# Side-chain swaps in a minibinder against a response regulator

An aspartate projects from a leucine-rich helix of the target, a response regulator from Alphaproteobacteria, placing a negative charge within an otherwise oily patch. A nearby loop and the start of another helix complete the site.

Target sequence: MQKKILIVEDNALNLRLFNDLLAAEGYDTVTSNGEGDIAGLARTTRPDLIVMDMRLAQNDGLETTRRIKRDETTRAIPVIAITGCAMAGDEERIMATGCADYLTKPVTLQGFLSSVRRHMH

Starting sequence of the 69-residue minibinder: DARRERREYLRFAFEQAKEAIRSTSDQDEREDFLESFLRLVRHLRPSLDDDTKELVLRYARKLRRIVYD

This is the structural model for those sequences.
Amino acid sequence: MQKKILIVEDNALNLRLFNDLLAAEGYDTVTSNGEGDIAGLARTTRPDLIVMDMRLAQNDGLETTRRIKRDETTRAIPVIAITGCAMAGDEERIMATGCADYLTKPVTLQGFLSSVRRHMH
Amino acid sequence: DARRERREYLRFAFEQAKEAIRSTSDQDEREDFLESFLRLVRHLRPSLDDDTKELVLRYARKLRRIVYD
Repeated sequence: MQKKILIVEDNALNLRLFNDLLAAEGYDTVTSNGEGDIAGLARTTRPDLIVMDMRLAQNDGLETTRRIKRDETTRAIPVIAITGCAMAGDEERIMATGCADYLTKPVTLQGFLSSVRRHMH
Repeated sequence: DARRERREYLRFAFEQAKEAIRSTSDQDEREDFLESFLRLVRHLRPSLDDDTKELVLRYARKLRRIVYD
């Protein structure tokens, strides 16, 4: 059974890049551009892991993560946060939502894949 | 045009790798960014036409020069 990853990113080229990198590692992927009901998508697709870019144009990545972690059907799904901001306090805010890990851009292949492997159940 | 979009995507991936390499002085990280690009190319290669295969080889050579120069 192939593990499934939900990738949430509103930049089309970044979304394609993350998708291709994970597919190259043998994962099944579901992509979202960050619009609409992301928590609902997680409920229906039941991914094994979620990669969440915290800077989404239409939605708040932190609030979306909180919704996922409050829902009994999805709260067990690990969420890896990706952010372009590394200011003091940002890590604490992100981790307080219940994220399993937090990665800053630019994301190295090793850092990205290591985080995925470490948190994939 | 699917060919044009694919070449634009590959250029984007190349520029991201180049920028990442230039953002650090850690040689292991620079080599990791290069490997990220090479792994992506290897994954996509079966779907590329001959001219696009040549293009990504030129990108790979440029990145290798930057990493080891």

All structures and binding outcomes came from prediction rather than measurement. Each candidate was built on, and compared with, the best design so far, called the working design.

Initially, Y9 and F12 on the binder's first helix lay around target L13, with Y9 hydrogen-bonding to target D20. On its second helix, D32 bonded to the backbone of target L109 and Q110, and R39 formed a salt bridge with target E25.

## S36I+H43F

S36I+H43F was predicted to be advantageous and became the working design. Serine 36 had touched only target L109, whereas isoleucine also reached L21 and T108, plausibly suiting the leucines better. Phenylalanine 43 kept the histidine's contacts with target D20, A23 and A24. Neither swap could be credited separately.

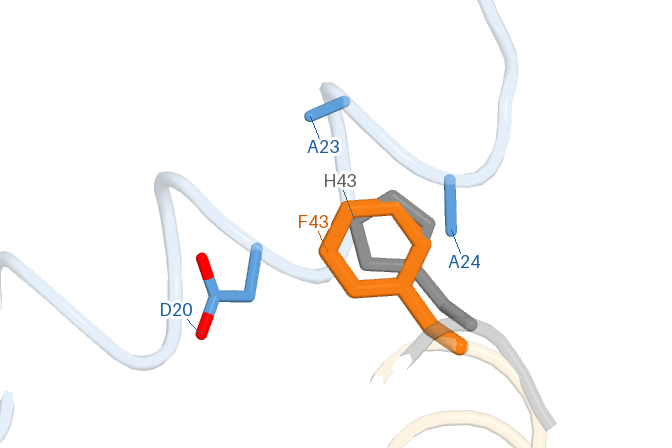
H43F beside target D20, A23 and A24, with the old side chain gray, the new one orange and target residues blue. Dashes in these pictures mark polar contacts in a single prediction; the text counts only contacts that most of the models share.

## D32W+R39I

With D32W+R39I, computed binding fell sharply. No reliable placement was found for the binder. The swaps removed both the carboxylate that bonded to the target backbone and the arginine paired with target E25, interactions that hydrophobic replacements were unlikely to reproduce.

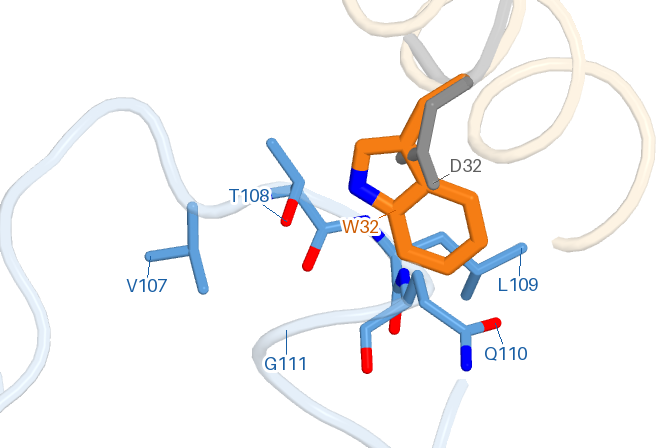
D32W laid onto the earlier pose, with target V107 through G111.

## D32E

D32E alone was predicted to be severely damaging. Glutamate kept the backbone bond to target Q110 but lost the one to L109, along with packing against T108 and L109. Since the charge was unchanged, side-chain length probably mattered.

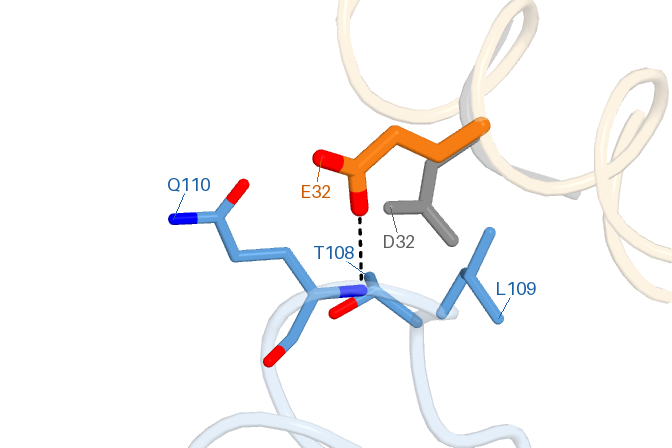
D32E with target T108, L109 and Q110.

## E35W+I36N

The modelled interface deteriorated greatly under E35W+I36N. Binder E35 had rested on target L109, and I36 on L21, T108 and L109, but the candidate had no dependable pose. Either a polar amide among leucines or the tryptophan's bulk could have been responsible.

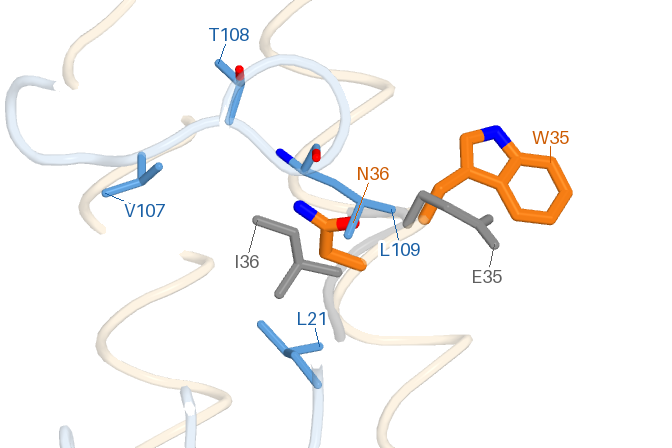
I36N and E35W laid onto the earlier pose, with target L21, V107, T108 and L109.

## E35Q

E35Q ranked lower. Glutamine gave up the contact with target L109, and the binder shifted: its F12 and Q16 gained target L17, while its D32 left T108. Why removing the charge caused this was unclear.

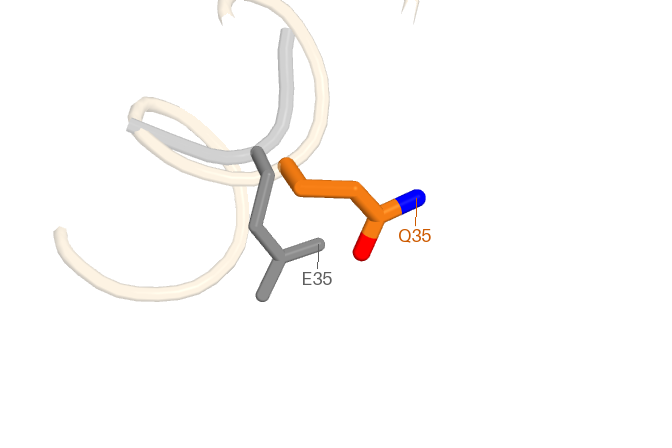
E35Q, with the old binder laid onto the new pose.

## Q16T

Predicted affinity was higher with Q16T, which was carried forward. Glutamine in this first-helix position had grazed target N14; threonine grazed L17 instead. A compact, methyl-bearing side chain may have suited the leucine, although such faint contact explained little.

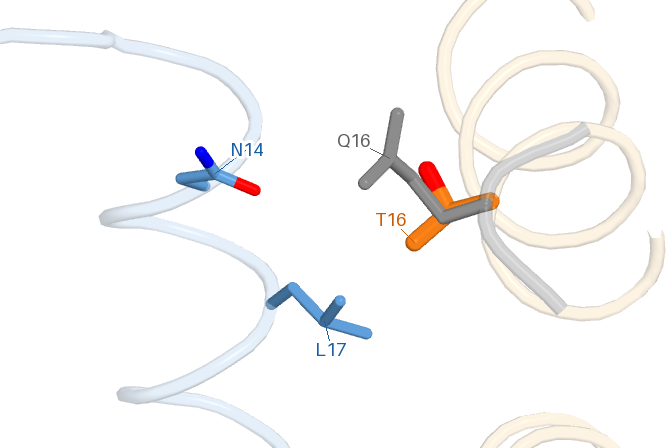
Q16T with target N14 and L17.

## A20S

Computed binding went down with A20S. The first-helix alanine had packed against target P106. Serine instead met T108 and bonded to the L109 backbone, while binder D32 lost its contacts with both. The hydroxyl may have displaced a better interaction.

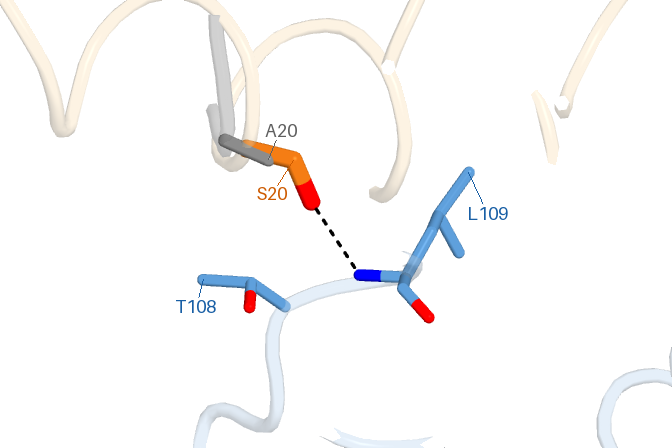
A20S with target T108 and L109, the old binder laid onto the new pose.

## R42A

R42A, in the second helix, ranked far lower. Neither side chain touched the target consistently, and the only other change separated binder R6 from the like-charged target R16. The contacts did not account for the result.

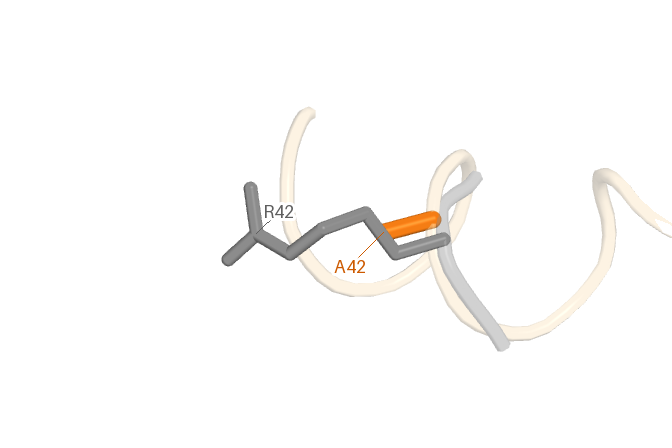
R42A, with no target residue near enough to draw.

## R6Q+L40M

R6Q+L40M was predicted to be damaging. Glutamine 6 replaced a like-charge approach to target R16 with a hydrogen bond. However, methionine 40 kept target L17 while losing D20, and binder I36 lost target L21. The poorer packing may have outweighed the bond.

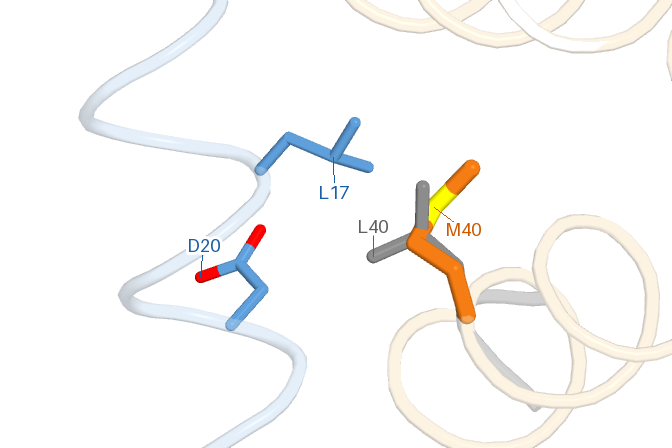
L40M with target L17 and D20.

## T52E

T52E was predicted to be tolerated, ranking about level, and was not retained. This third-helix position had no stable target contact before or after, consistent with the indifference to added charge.

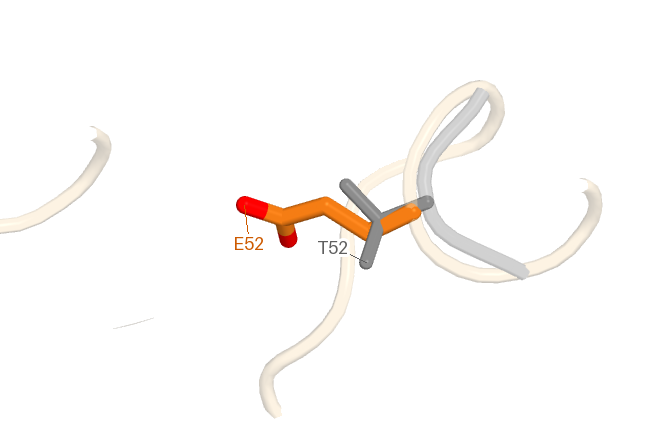
T52E, with no target residue near enough to draw.

## Y9M+A20D

Predicted affinity was much lower for Y9M+A20D. Methionine lost the tyrosine's packing on target L13 and its hydrogen bonds to target D20 and the R16 backbone. The pose moved, and the new aspartate, like serine before it, took the target L109 backbone bond from binder D32. Either change could have contributed.

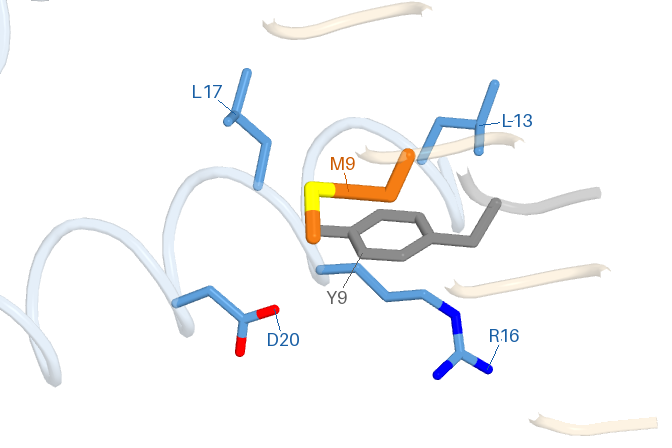
Y9M with target L13, R16, L17 and D20.

## D32E+F43H

Under D32E+F43H, the modelled interface deteriorated markedly. Glutamate 32 only brushed target Q110, without the aspartate's backbone bonds, and histidine 43 kept target A23 and A24 but lost D20. The earlier result for D32E suggested that this swap alone could explain the drop.

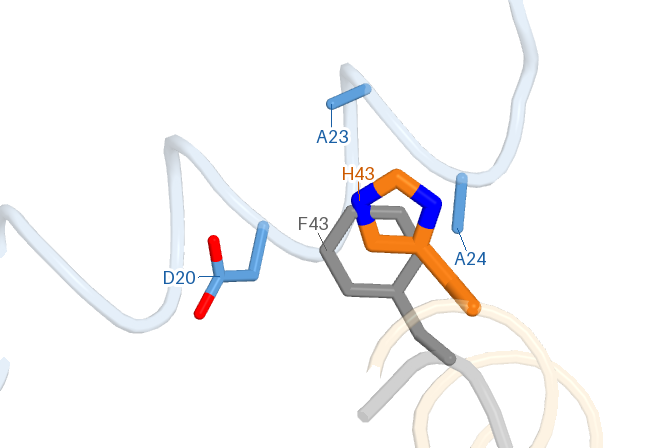
F43H with target D20, A23 and A24.

## L40R+L44Y

L40R+L44Y was predicted to be highly damaging. Binder L40 had packed on target L17 and D20, with L44 just reaching D20; their replacements yielded no trustworthy pose. Larger, more polar side chains may have crowded this patch, despite the acid available to arginine.

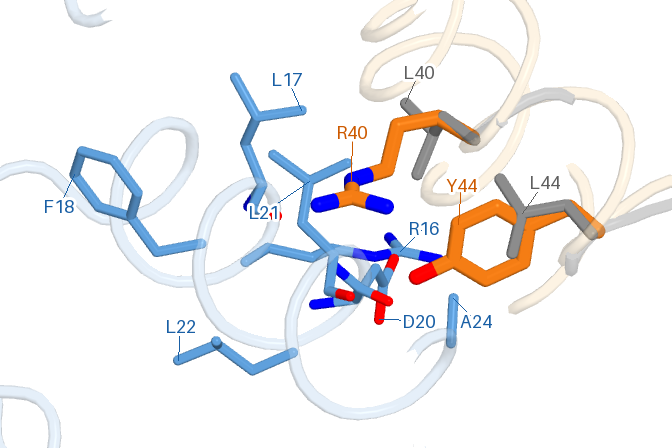
L40R and L44Y laid onto the earlier pose, with target R16, L17, F18, D20, L21, L22 and A24.

## T24A

T24A lowered computed binding. Neither residue in this binder loop held a target contact, so any effect was presumably indirect, perhaps through the loop's shape.

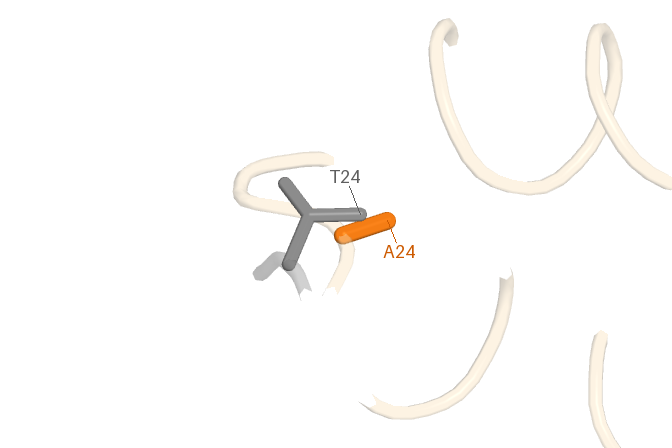
T24A, with no target residue near enough to draw.

## D28A+F33A

The modelled interface improved with D28A+F33A, and both swaps entered the working design. Position 28 had no lasting target contact either way. Phenylalanine 33 had packed on target P106 and T108, whereas alanine only skimmed L109 and Q110. The binder moved, bringing its F12 and T16 onto target L17 and its A20 onto T108. Removing the ring may have allowed better seating, though the swaps were not separated.

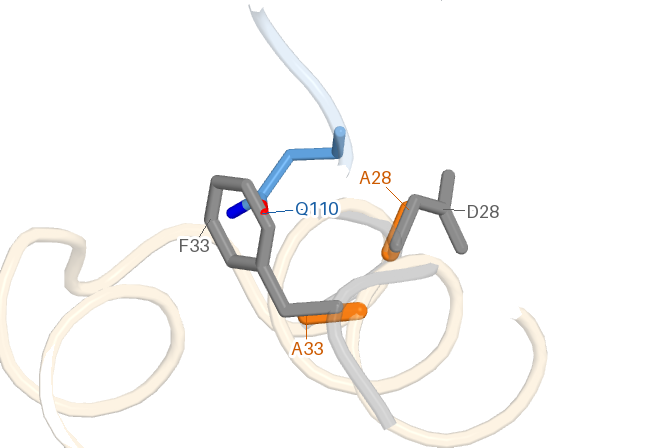
F33A and D28A with target Q110, the old binder laid onto the new pose.

## E35R+F43H

E35R+F43H left predicted affinity essentially unchanged and was not kept. Position 35 now lay clear of the target with either charge. Histidine 43 retained target A23 and A24 but lost D20, which binder L44 picked up, perhaps compensating.

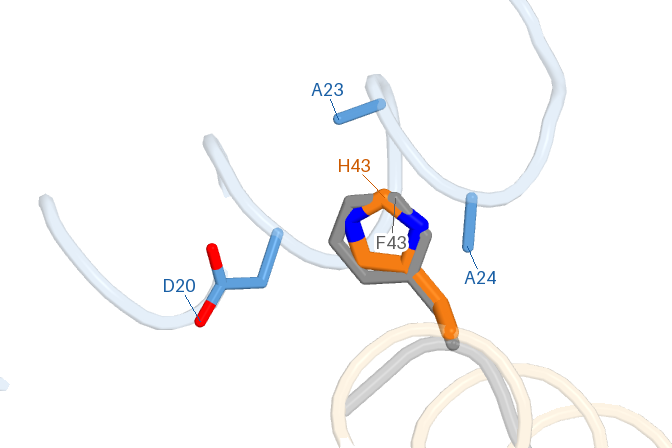
F43H with target D20, A23 and A24.

## A20Q+R39E

Computed binding dropped steeply with A20Q+R39E. No convincing pose emerged. Glutamine added bulk where alanine had fitted against target T108, and glutamate replaced the salt-bridge partner of target E25 with a like charge. Crowding and repulsion were both plausible causes.

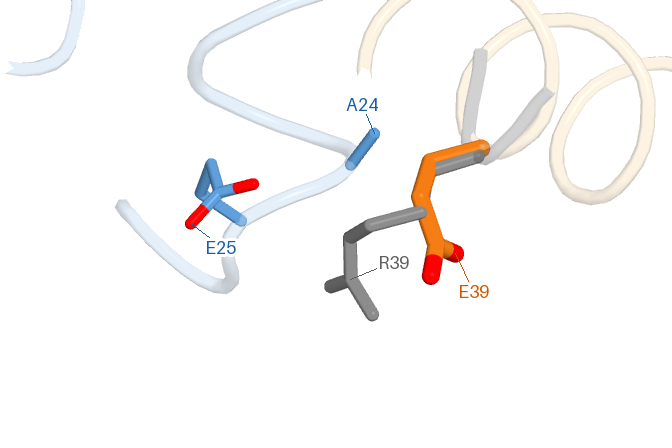
R39E laid onto the earlier pose, with target A24 and E25.

## Y9T

Y9T ranked lower. Threonine still touched target R16 and L17 and hydrogen-bonded to R16, but lost L13 and the bond to D20, probably for lack of reach. A new salt bridge from binder E8 to target R16 evidently did not compensate.

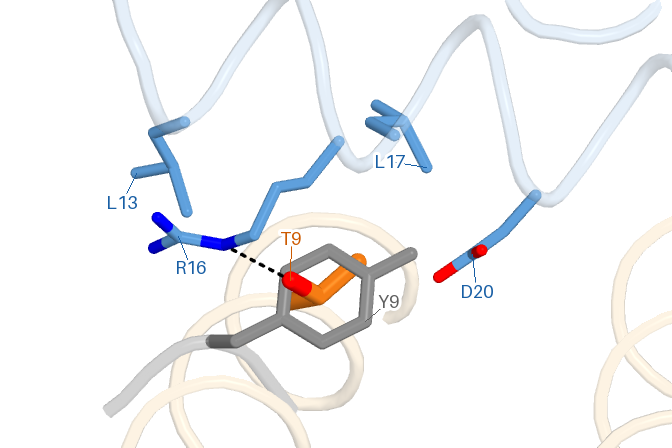
Y9T with target L13, R16, L17 and D20.

## The final design

The best design combined Q16T+D28A+F33A+S36I+H43F. It ranked far higher than the start, with a confidently predicted interface.

Final sequence: DARRERREYLRFAFETAKEAIRSTSDQAEREDALEIFLRLVRFLRPSLDDDTKELVLRYARKLRRIVYD

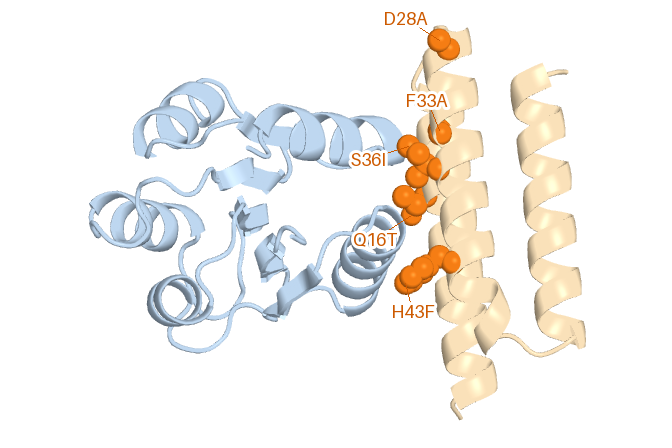
The final complex, with the target pale blue, the binder pale orange and side chains differing from the start as orange spheres.

## What the predictions favored

On the binder's first helix, the predictions favored tyrosine at 9, long enough to cover target L13, R16 and L17 while bonding to D20. F12, never varied, lay against the same leucines. Threonine was preferred to glutamine at 16, beside target L17, and alanine suited position 20, beside target T108.

On the second helix, the favored arrangement placed hydrophobic I36 against target L109, Q110 and L113, L40 against D20 and L21, and positive R39 opposite E25. Position 43, over target A23 and A24, accepted phenylalanine or, alongside E35R, histidine. Alanines at 28 and 33 were favored as a pair. Aspartate was preferred to glutamate at 32, although this was tested before the final pose, in which it only packed on target Q110.

The predictions argued against larger or polar residues at 20 and against replacing Y9 or D32. Candidates that removed R39 or made 36 or 40 polar also fared poorly, though always with a second swap. Finally, the results at binder T24 and R42 cautioned against treating residues without target contacts as free to change.